Reading a minibinder's interface with a lipoate--protein ligase

The surface this binder covers is a largely hydrophobic stretch of helices, rich in leucine and aromatic side chains, bordered by strands bearing charged residues. It belongs to a lipoate--protein ligase from a Candidatus Bathyarchaeota archaeon. Every structure and outcome here is computed, and none has been measured.

The target, possibly one domain of the protein: MSGANSKIFLLALKTLNLSAGSLKIFLFWWFSMLRAEYKAEGGKLIKVQLKKEDDKIGFIRITGDFFMHPEDLIEDFEKALLGCPINEDVITKVIRDFINERRATLLGATPEDFAKCIIKAGGNVG

The starting binder, with 93 residues in three helices: SSSEERRARINALMKELSVLIYILIASFENGNDDDEYLVTLLSRLITILKELIKDMKEDGEDEENIEMAKKILRVAQILYRIFARQAEEERRQ

Computed backbone of the complex, before any changes:
């Protein structure tokens, strides 16, 4: 049976809604995340965080210095990419269609620039 | 670039964080009662977490990850104070 120090440890974790399990899950999630940055000549910085599921986008977060309006479209933009094969041409088309359908304003980056950043994060070739 | 250097530092700090967390979990699962040893581990953990949080904020890291690192830091600080007091009491006996 665990000693007094073990009980103190478990209680301290519980106070902050943590457990040994949740700590291990956080670390696993962190080290499984793929990341890249890309900046085209004359463009703005794009940052991508990506997890793959069966060679498709399972999770994606997009940040950077580009401009997208309305600004709250960024979450929908990320959602539109979920389930996409990690292929540059497919990703470019999905992004282009999203921009057109939502009538979004995008400055400082092109659909191709985002696709290149995503491919760089995934380590796949298009 | 300085952005790539910062990301490399974050990755290195995360690797050390992972090692220390697993060592602490194993120590407590094995009923470790060496308070001086635990204080040493927690001191290092606190140091790397403070550096990690600073670099994460500068890098624009996801807020959920920053918040998790802050929670782990808070736990480490609580445990450090408790075990440091216990170690001091042992020395006086």
């Amino acid at each position: 049976m665990s000693g007094a120090n073990s009980k103190i440890f478990l209680l301290a974790l519980k106070t902050l809604n943590l457990s040994a399990g949740s700590l291990k899950i956080f670390l696993f999630w962190w080290f499984s995340m793929l990341r890249a940055e890309y900046k085209a000549e004359g463009g703005k910085l794009i940052k991508v965080q990506l997890k793959k599921e069966d060679d498709k986008i399972g999770f994606i977060r997009i940040t950077g210095d580009f401009f997208m309006h309305p600004e709250d479209l960024i979450e929908d933009f990320e959602k539109a990419l979920l389930g996409c094969p990690i292929n540059e041409d497919v990703i470019t088309k999905v992004i282009r269609d999203f921009i057109n359908e939502r009538r979004a304003t995008l400055l400082g980056a092109t659909p191709e620039d985002f696709a290149k950043c995503i491919i760089k994060a995934g380590g796949n070739v298009g | 670039s300085s952005s790539e250097e910062r990301r490399a530092r974050i990755n290195a700090l995360m690797k050390e964080l992972s090692v220390l967390i697993y060592i602490l979990i194993a120590s407590f699962e094995n009923g470790n009662d060496d308070d001086e040893y635990l204080v040493t581990l927690l001191s290092r953990l606190i140091t790397i977490l403070k550096e990690l949080i600073k670099d994460m904020k500068e890098d624009g890291e996801d807020e959920e990850n920053i918040e998790m690192a802050k929670k782990i830091l808070r736990v480490a600080q609580i445990l450090y104070r408790i075990f440091a007091r216990q170690a001091e009491e042992e020395r006086r006996q």

Edits are always to the binder and are made on the running best, initially this starting design.

Problem: What comes of phenylalanine in place of Tyr22, leucine in place of Asn32, threonine in place of Val75 and glutamate in place of Ile82?

Solution: The design is a far poorer predicted binder, with no reliable placement. Val75 and Ile82 had met the target's Ile8, Ala12, Leu13 and Leu16, a greasy patch that probably disfavors polar replacements.

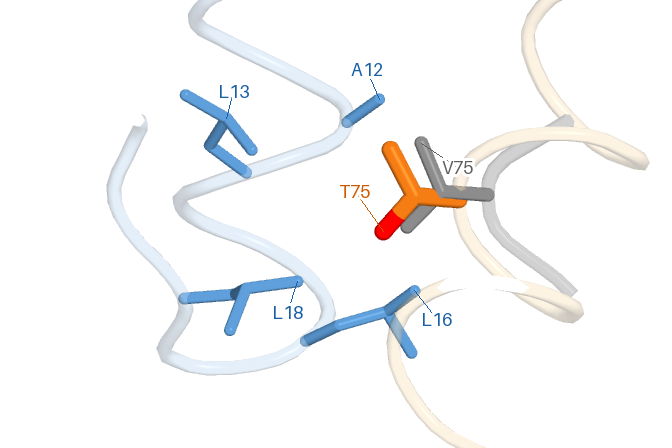
Threonine in place of Val75 near target Ala12, Leu13 and Leu16, with the old side chain gray, the new orange and target residues blue. The close-ups each come from a single predicted structure, whose polar contacts are dashed; a bond that most other predictions lack is treated as absent in the text.

Problem: How does asparagine in place of Tyr22 fare with phenylalanine in place of Asp62?

Solution: The prediction is about level. Position 22 loses most of its contact with target Lys24 and Leu27, while position 62 trades a salt bridge with target Arg61 for packing against Gln49, Arg61 and Thr63 there. The effects may cancel.

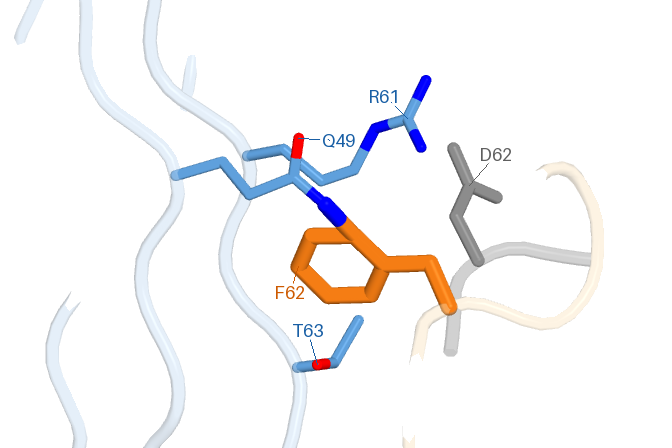
Phenylalanine in place of Asp62, with target Gln49, Arg61 and Thr63.

Problem: What about phenylalanine in place of Met56 and leucine in place of Asp62?

Solution: This is a better predicted binder, and both edits enter the running best. Phe56, like the methionine, rests against target Trp30, perhaps gaining from ring-to-ring contact. Leu62 gives up the salt bridge to lie against target Phe59 and Arg61. Neither edit can be credited alone.

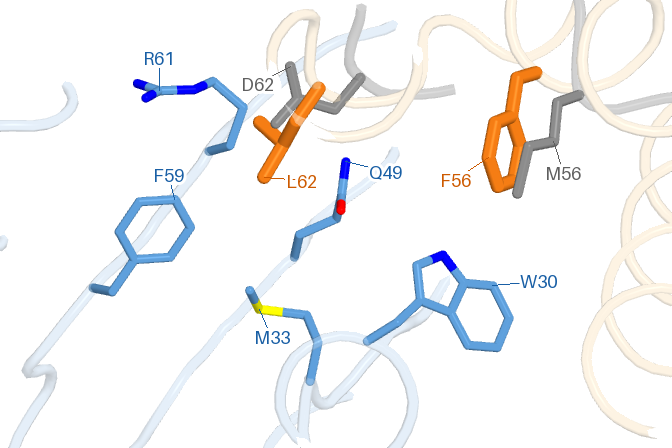
Leucine in place of Asp62 and phenylalanine in place of Met56, with target Trp30, Phe59 and Arg61.

Problem: What follows from isoleucine in place of Leu17, glutamine in place of Phe56, asparagine in place of Asp59 and phenylalanine in place of Leu79?

Solution: It comes out far behind in the prediction, its position uncertain. Possible causes include removing the ring beside target Trp30, neutralizing the partner of target Lys47, and crowding target Ile8, Phe9 and Ala12, where Leu79 sat.

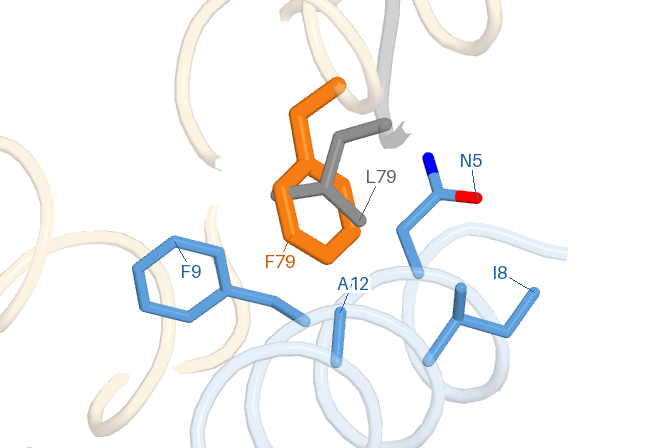
Phenylalanine in place of Leu79, with target Ile8, Phe9 and Ala12.

Problem: And glutamate in place of Ile21, histidine in place of Asp59, arginine in place of Lys71 and glutamine in place of Ile72?

Solution: A much poorer predicted binder results, without a dependable docking. Between them, the isoleucines had covered target Leu23, Phe26 and Leu27, where burying polar groups is probably costly.

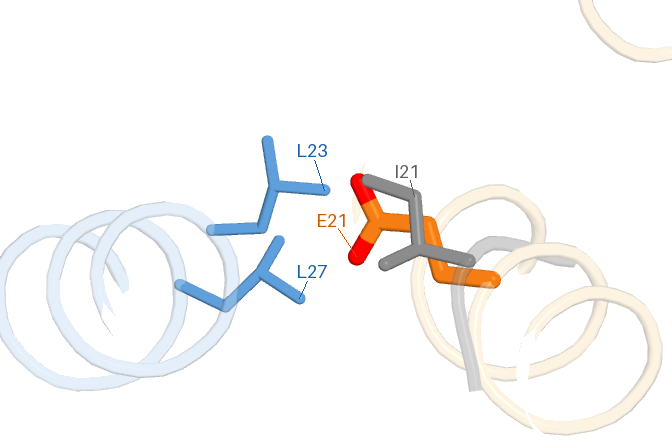
Glutamate in place of Ile21, laid onto the earlier design's pose, with target Leu23 and Leu27.

Problem: What happens with isoleucine in place of Arg7, serine in place of both Asp33 and Asp35, and phenylalanine in place of Leu38?

Solution: The design comes out behind in the prediction. Arg7's salt bridge and binder Ser3's hydrogen bond to target Glu37 disappear, as does Asp35's hydrogen bond to target Asn5. A new salt bridge elsewhere apparently cannot compensate.

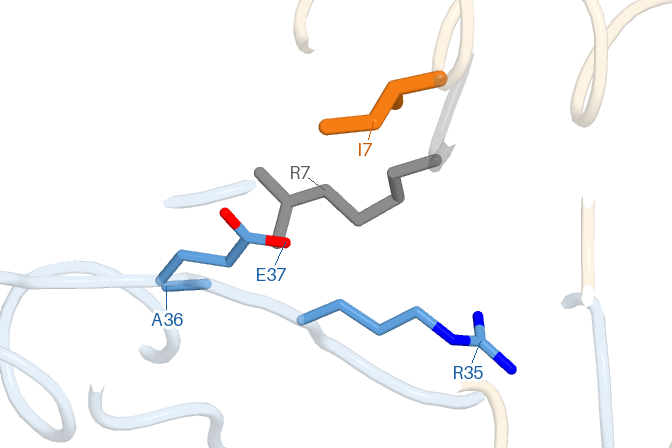
Isoleucine in place of Arg7, with target Arg35, Ala36 and Glu37.

Problem: How does arginine in place of Ser3 do with isoleucine in place of Phe56?

Solution: It is a far poorer predicted binder. Arg3 pairs with target Glu37, but Ile56 loses hold of target Trp30, and binder Asp59 lets go of target Lys47. Those losses seem to outweigh the new salt bridge.

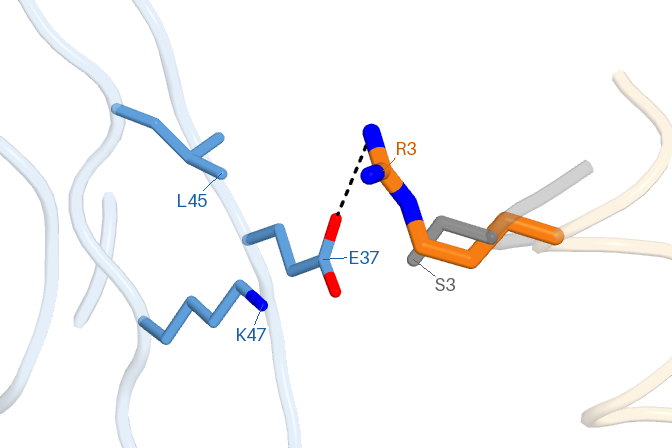
Arginine in place of Ser3, with target Glu37, Leu45 and Lys47.

Problem: What of arginine in place of Glu4 and proline in place of Leu17?

Solution: The prediction puts this design far behind and cannot place it reliably. Glu4 had no lasting contact, whereas Leu17 met target Leu27. Proline lacks a backbone amide hydrogen and probably disrupts the first helix.

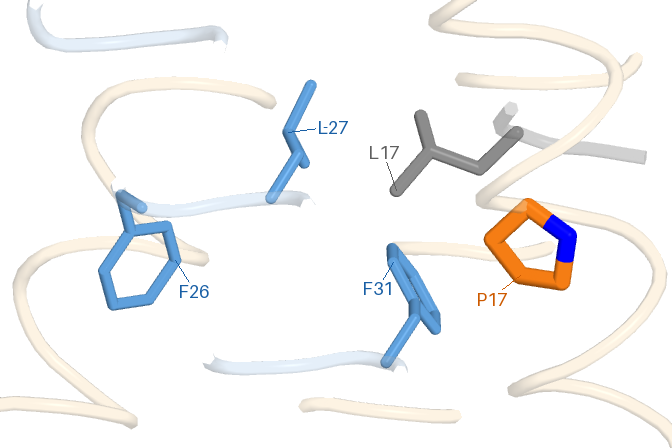
Proline in place of Leu17, with target Phe26, Leu27 and Phe31.

Problem: What does glutamine in place of both Asn32 and Asp35 do?

Solution: Predicted binding hardly changes. Gln32 keeps the backbone hydrogen bond to target Asn5, while Gln35 only grazes that residue and binder Gln86 loses its bond to it. New contact between binder Leu24 and target Phe9 may offset this.

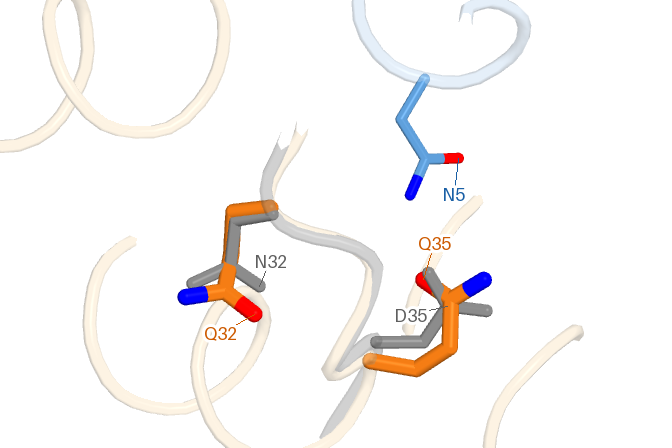
Glutamine in place of Asn32 and Asp35, with target Asn5.

Problem: How about tyrosine in place of Leu17, lysine in place of Gly60, valine in place of Leu62 and arginine in place of Lys71?

Solution: This one falls far behind in the prediction. Tyr17 hydrogen-bonds to the backbone of target Leu23, but binder Lys15 and Ser18 leave target Phe31, and Val62 shifts from the target's Phe59 and Arg61 to its Trp29. The bulky tyrosine may be displacing the helix.

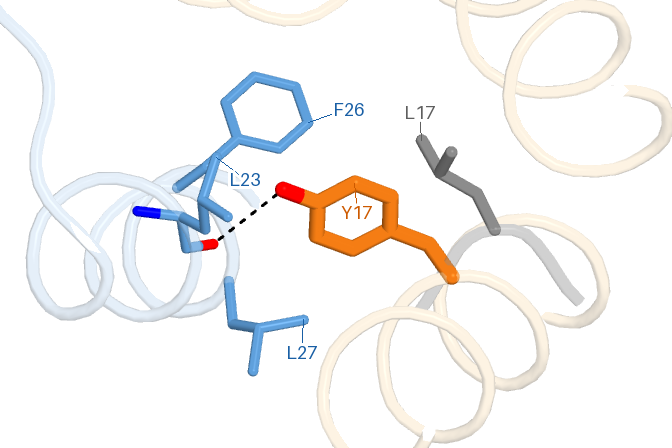
Tyrosine in place of Leu17, with target Leu23, Phe26 and Leu27.

Problem: What results from arginine in place of Phe28, isoleucine in place of Asn32, asparagine in place of Phe56 and glutamate in place of Asp59?

Solution: The design is a much poorer predicted binder, with no trustworthy arrangement. The rings that covered target Phe9 and Trp30 both give way to polar groups, plausibly undoing hydrophobic packing.

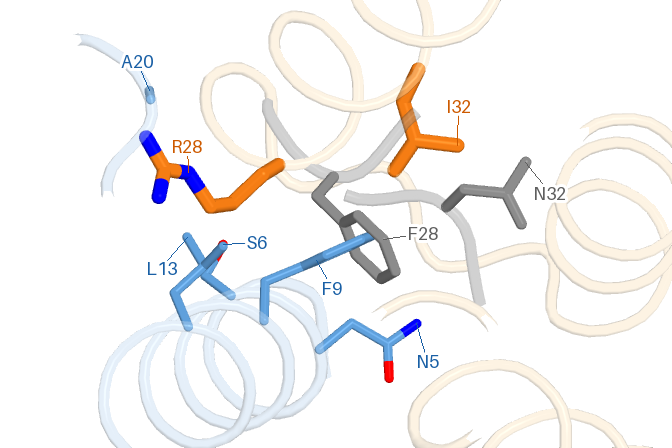
Arginine in place of Phe28 and isoleucine in place of Asn32, with target Asn5, Ser6 and Phe9.

Problem: Where do methionine in place of Phe28 and valine in place of Ile78 lead?

Solution: They roughly tie with the running best in the prediction. Methionine, also hydrophobic, preserves the contacts with target Asn5, Ser6 and Phe9. Valine loses only a glancing touch on target Ala12.

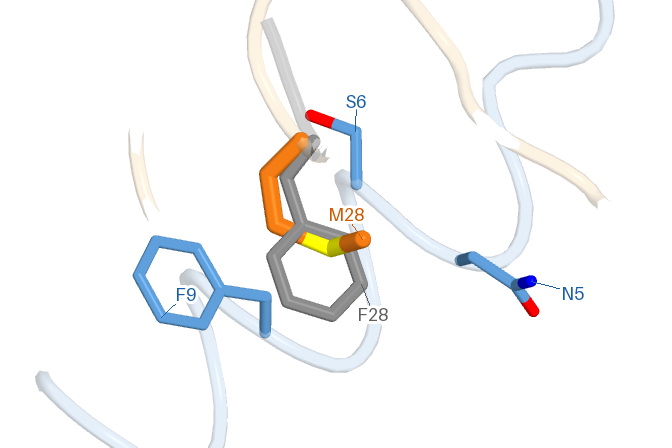
Methionine in place of Phe28, with target Asn5, Ser6 and Phe9.

Problem: What about serine in place of Arg7, lysine in place of Asp33, and proline in place of both Leu62 and Asn65?

Solution: It is a comparable predicted binder. Ser7 holds target Glu37 by a hydrogen bond instead of a salt bridge. Pro62 meets target Gln49 and Arg61, and Pro65 extends contact from the target's Phe26 to its Trp29 and Trp30. Proline is probably tolerated because these sites lie in a loop and near a helix's start.

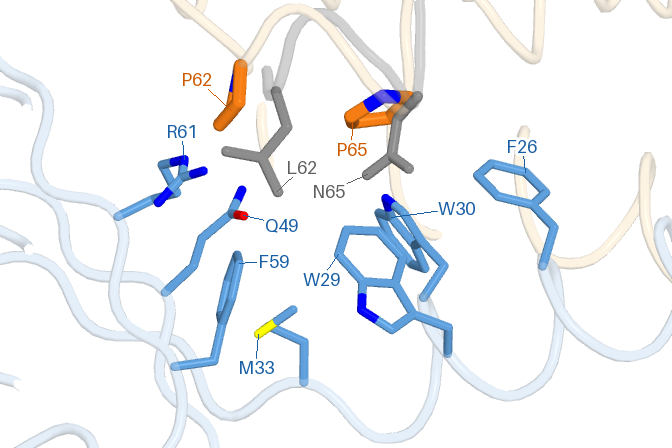
Proline in place of Asn65 and Leu62, with target Phe26, Trp29, Trp30, Gln49 and Arg61.

Problem: How does isoleucine in place of Met14 fare with methionine in place of Phe56?

Solution: The pair comes out far behind in the prediction. Met56 still touches target Trp30, while Ile14 keeps the target's Trp30 and Phe31 but misses its Phe26. The shorter, branched side chain may lack the reach, though the ring at 56 is lost too.

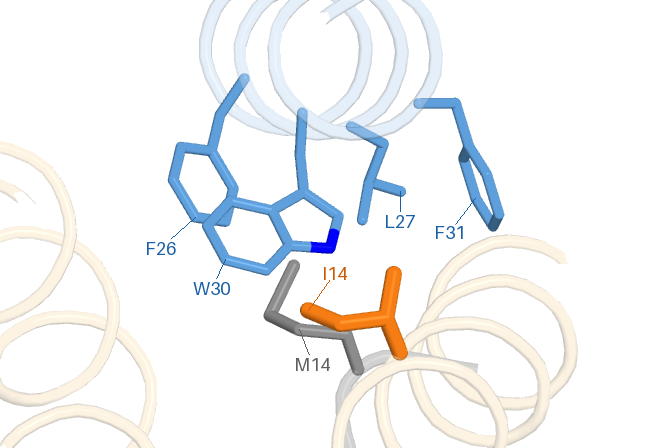
Isoleucine in place of Met14, with target Phe26, Trp30 and Phe31.

Problem: What follows from asparagine in place of Arg7, glutamate in place of Ile25, isoleucine in place of Phe56 and lysine in place of Asp59?

Solution: These make a far poorer predicted binder. Glu25 only skims target Ala20 and Lys24, where isoleucine had nestled, and binder Tyr22 loses its packing. Lys59 forfeits the salt bridge to target Lys47 and may repel it.

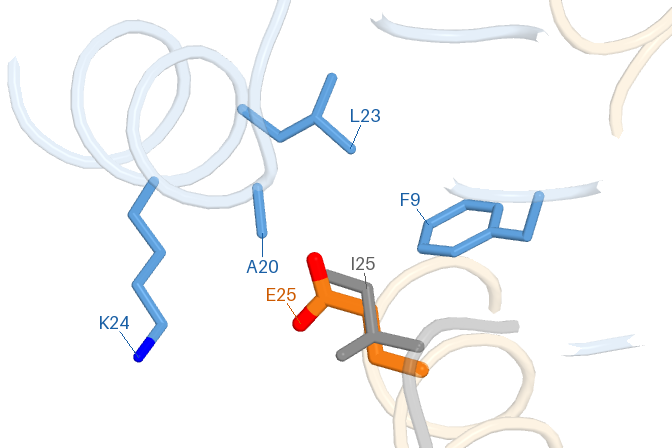
Glutamate in place of Ile25, with target Phe9, Ala20, Leu23 and Lys24.

Problem: What comes of glutamate in place of Ser2, threonine in place of Asp33, asparagine in place of Asp35 and aspartate in place of Gly60?

Solution: The design comes out ahead in the prediction and becomes the running best. Where Asp33 only brushed the target, Thr33 settles against target Ser2 and Asn5, making a backbone hydrogen bond to the latter as binder Asn32 loses its own. Asn35 retains a bond to target Asn5, Asp60 reaches target Thr63, and Glu2 makes no lasting contact. Closer-fitting loops may explain the gain.

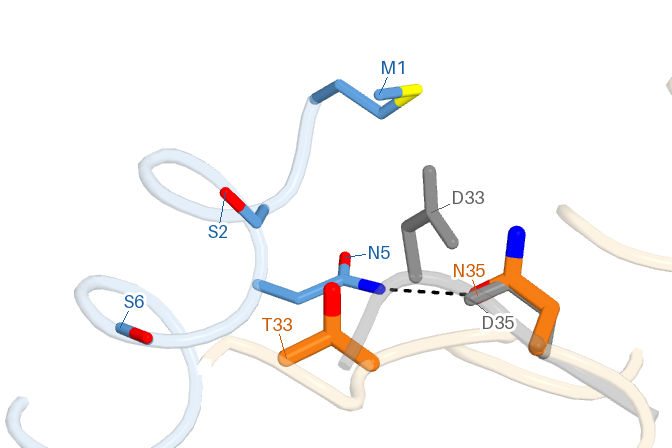
Threonine in place of Asp33 and asparagine in place of Asp35, with target Ser2 and Asn5.

The best design overall, a better predicted binder than the start, carries Glu2, Thr33, Asn35, Phe56, Asp60 and Leu62: SESEERRARINALMKELSVLIYILIASFENGNTDNEYLVTLLSRLITILKELIKDFKEDDELEENIEMAKKILRVAQILYRIFARQAEEERRQ

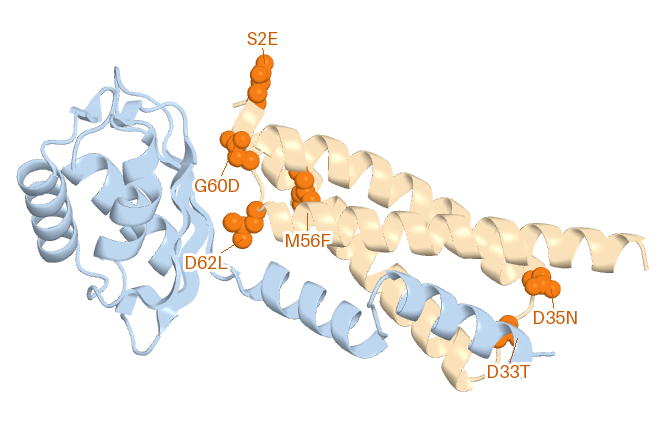
The final complex, with the target pale blue, the binder pale orange and side chains that differ from the start as orange spheres.

The predictions favor a broad hydrophobic face against the target's helices. On the binder, that means long, flexible Met14 among the target's aromatic rings, nonpolar side chains at 21, 25, 72, 75, 79 and 82, phenylalanine or methionine at 28, and phenylalanine at 56 against target Trp30, accompanied by leucine at the more permissive position 62. At the rim they favor hydrogen bonds from binder positions 32 to 35 to target Asn5, polar partners at 3 and 7 for target Glu37, and aspartate at 59 for target Lys47.

They disfavor polar or charged groups within the hydrophobic face, proline in mid-helix, and possibly extra bulk at binder positions 17 and 79. Because the edits come in groups, each of these preferences remains an inference.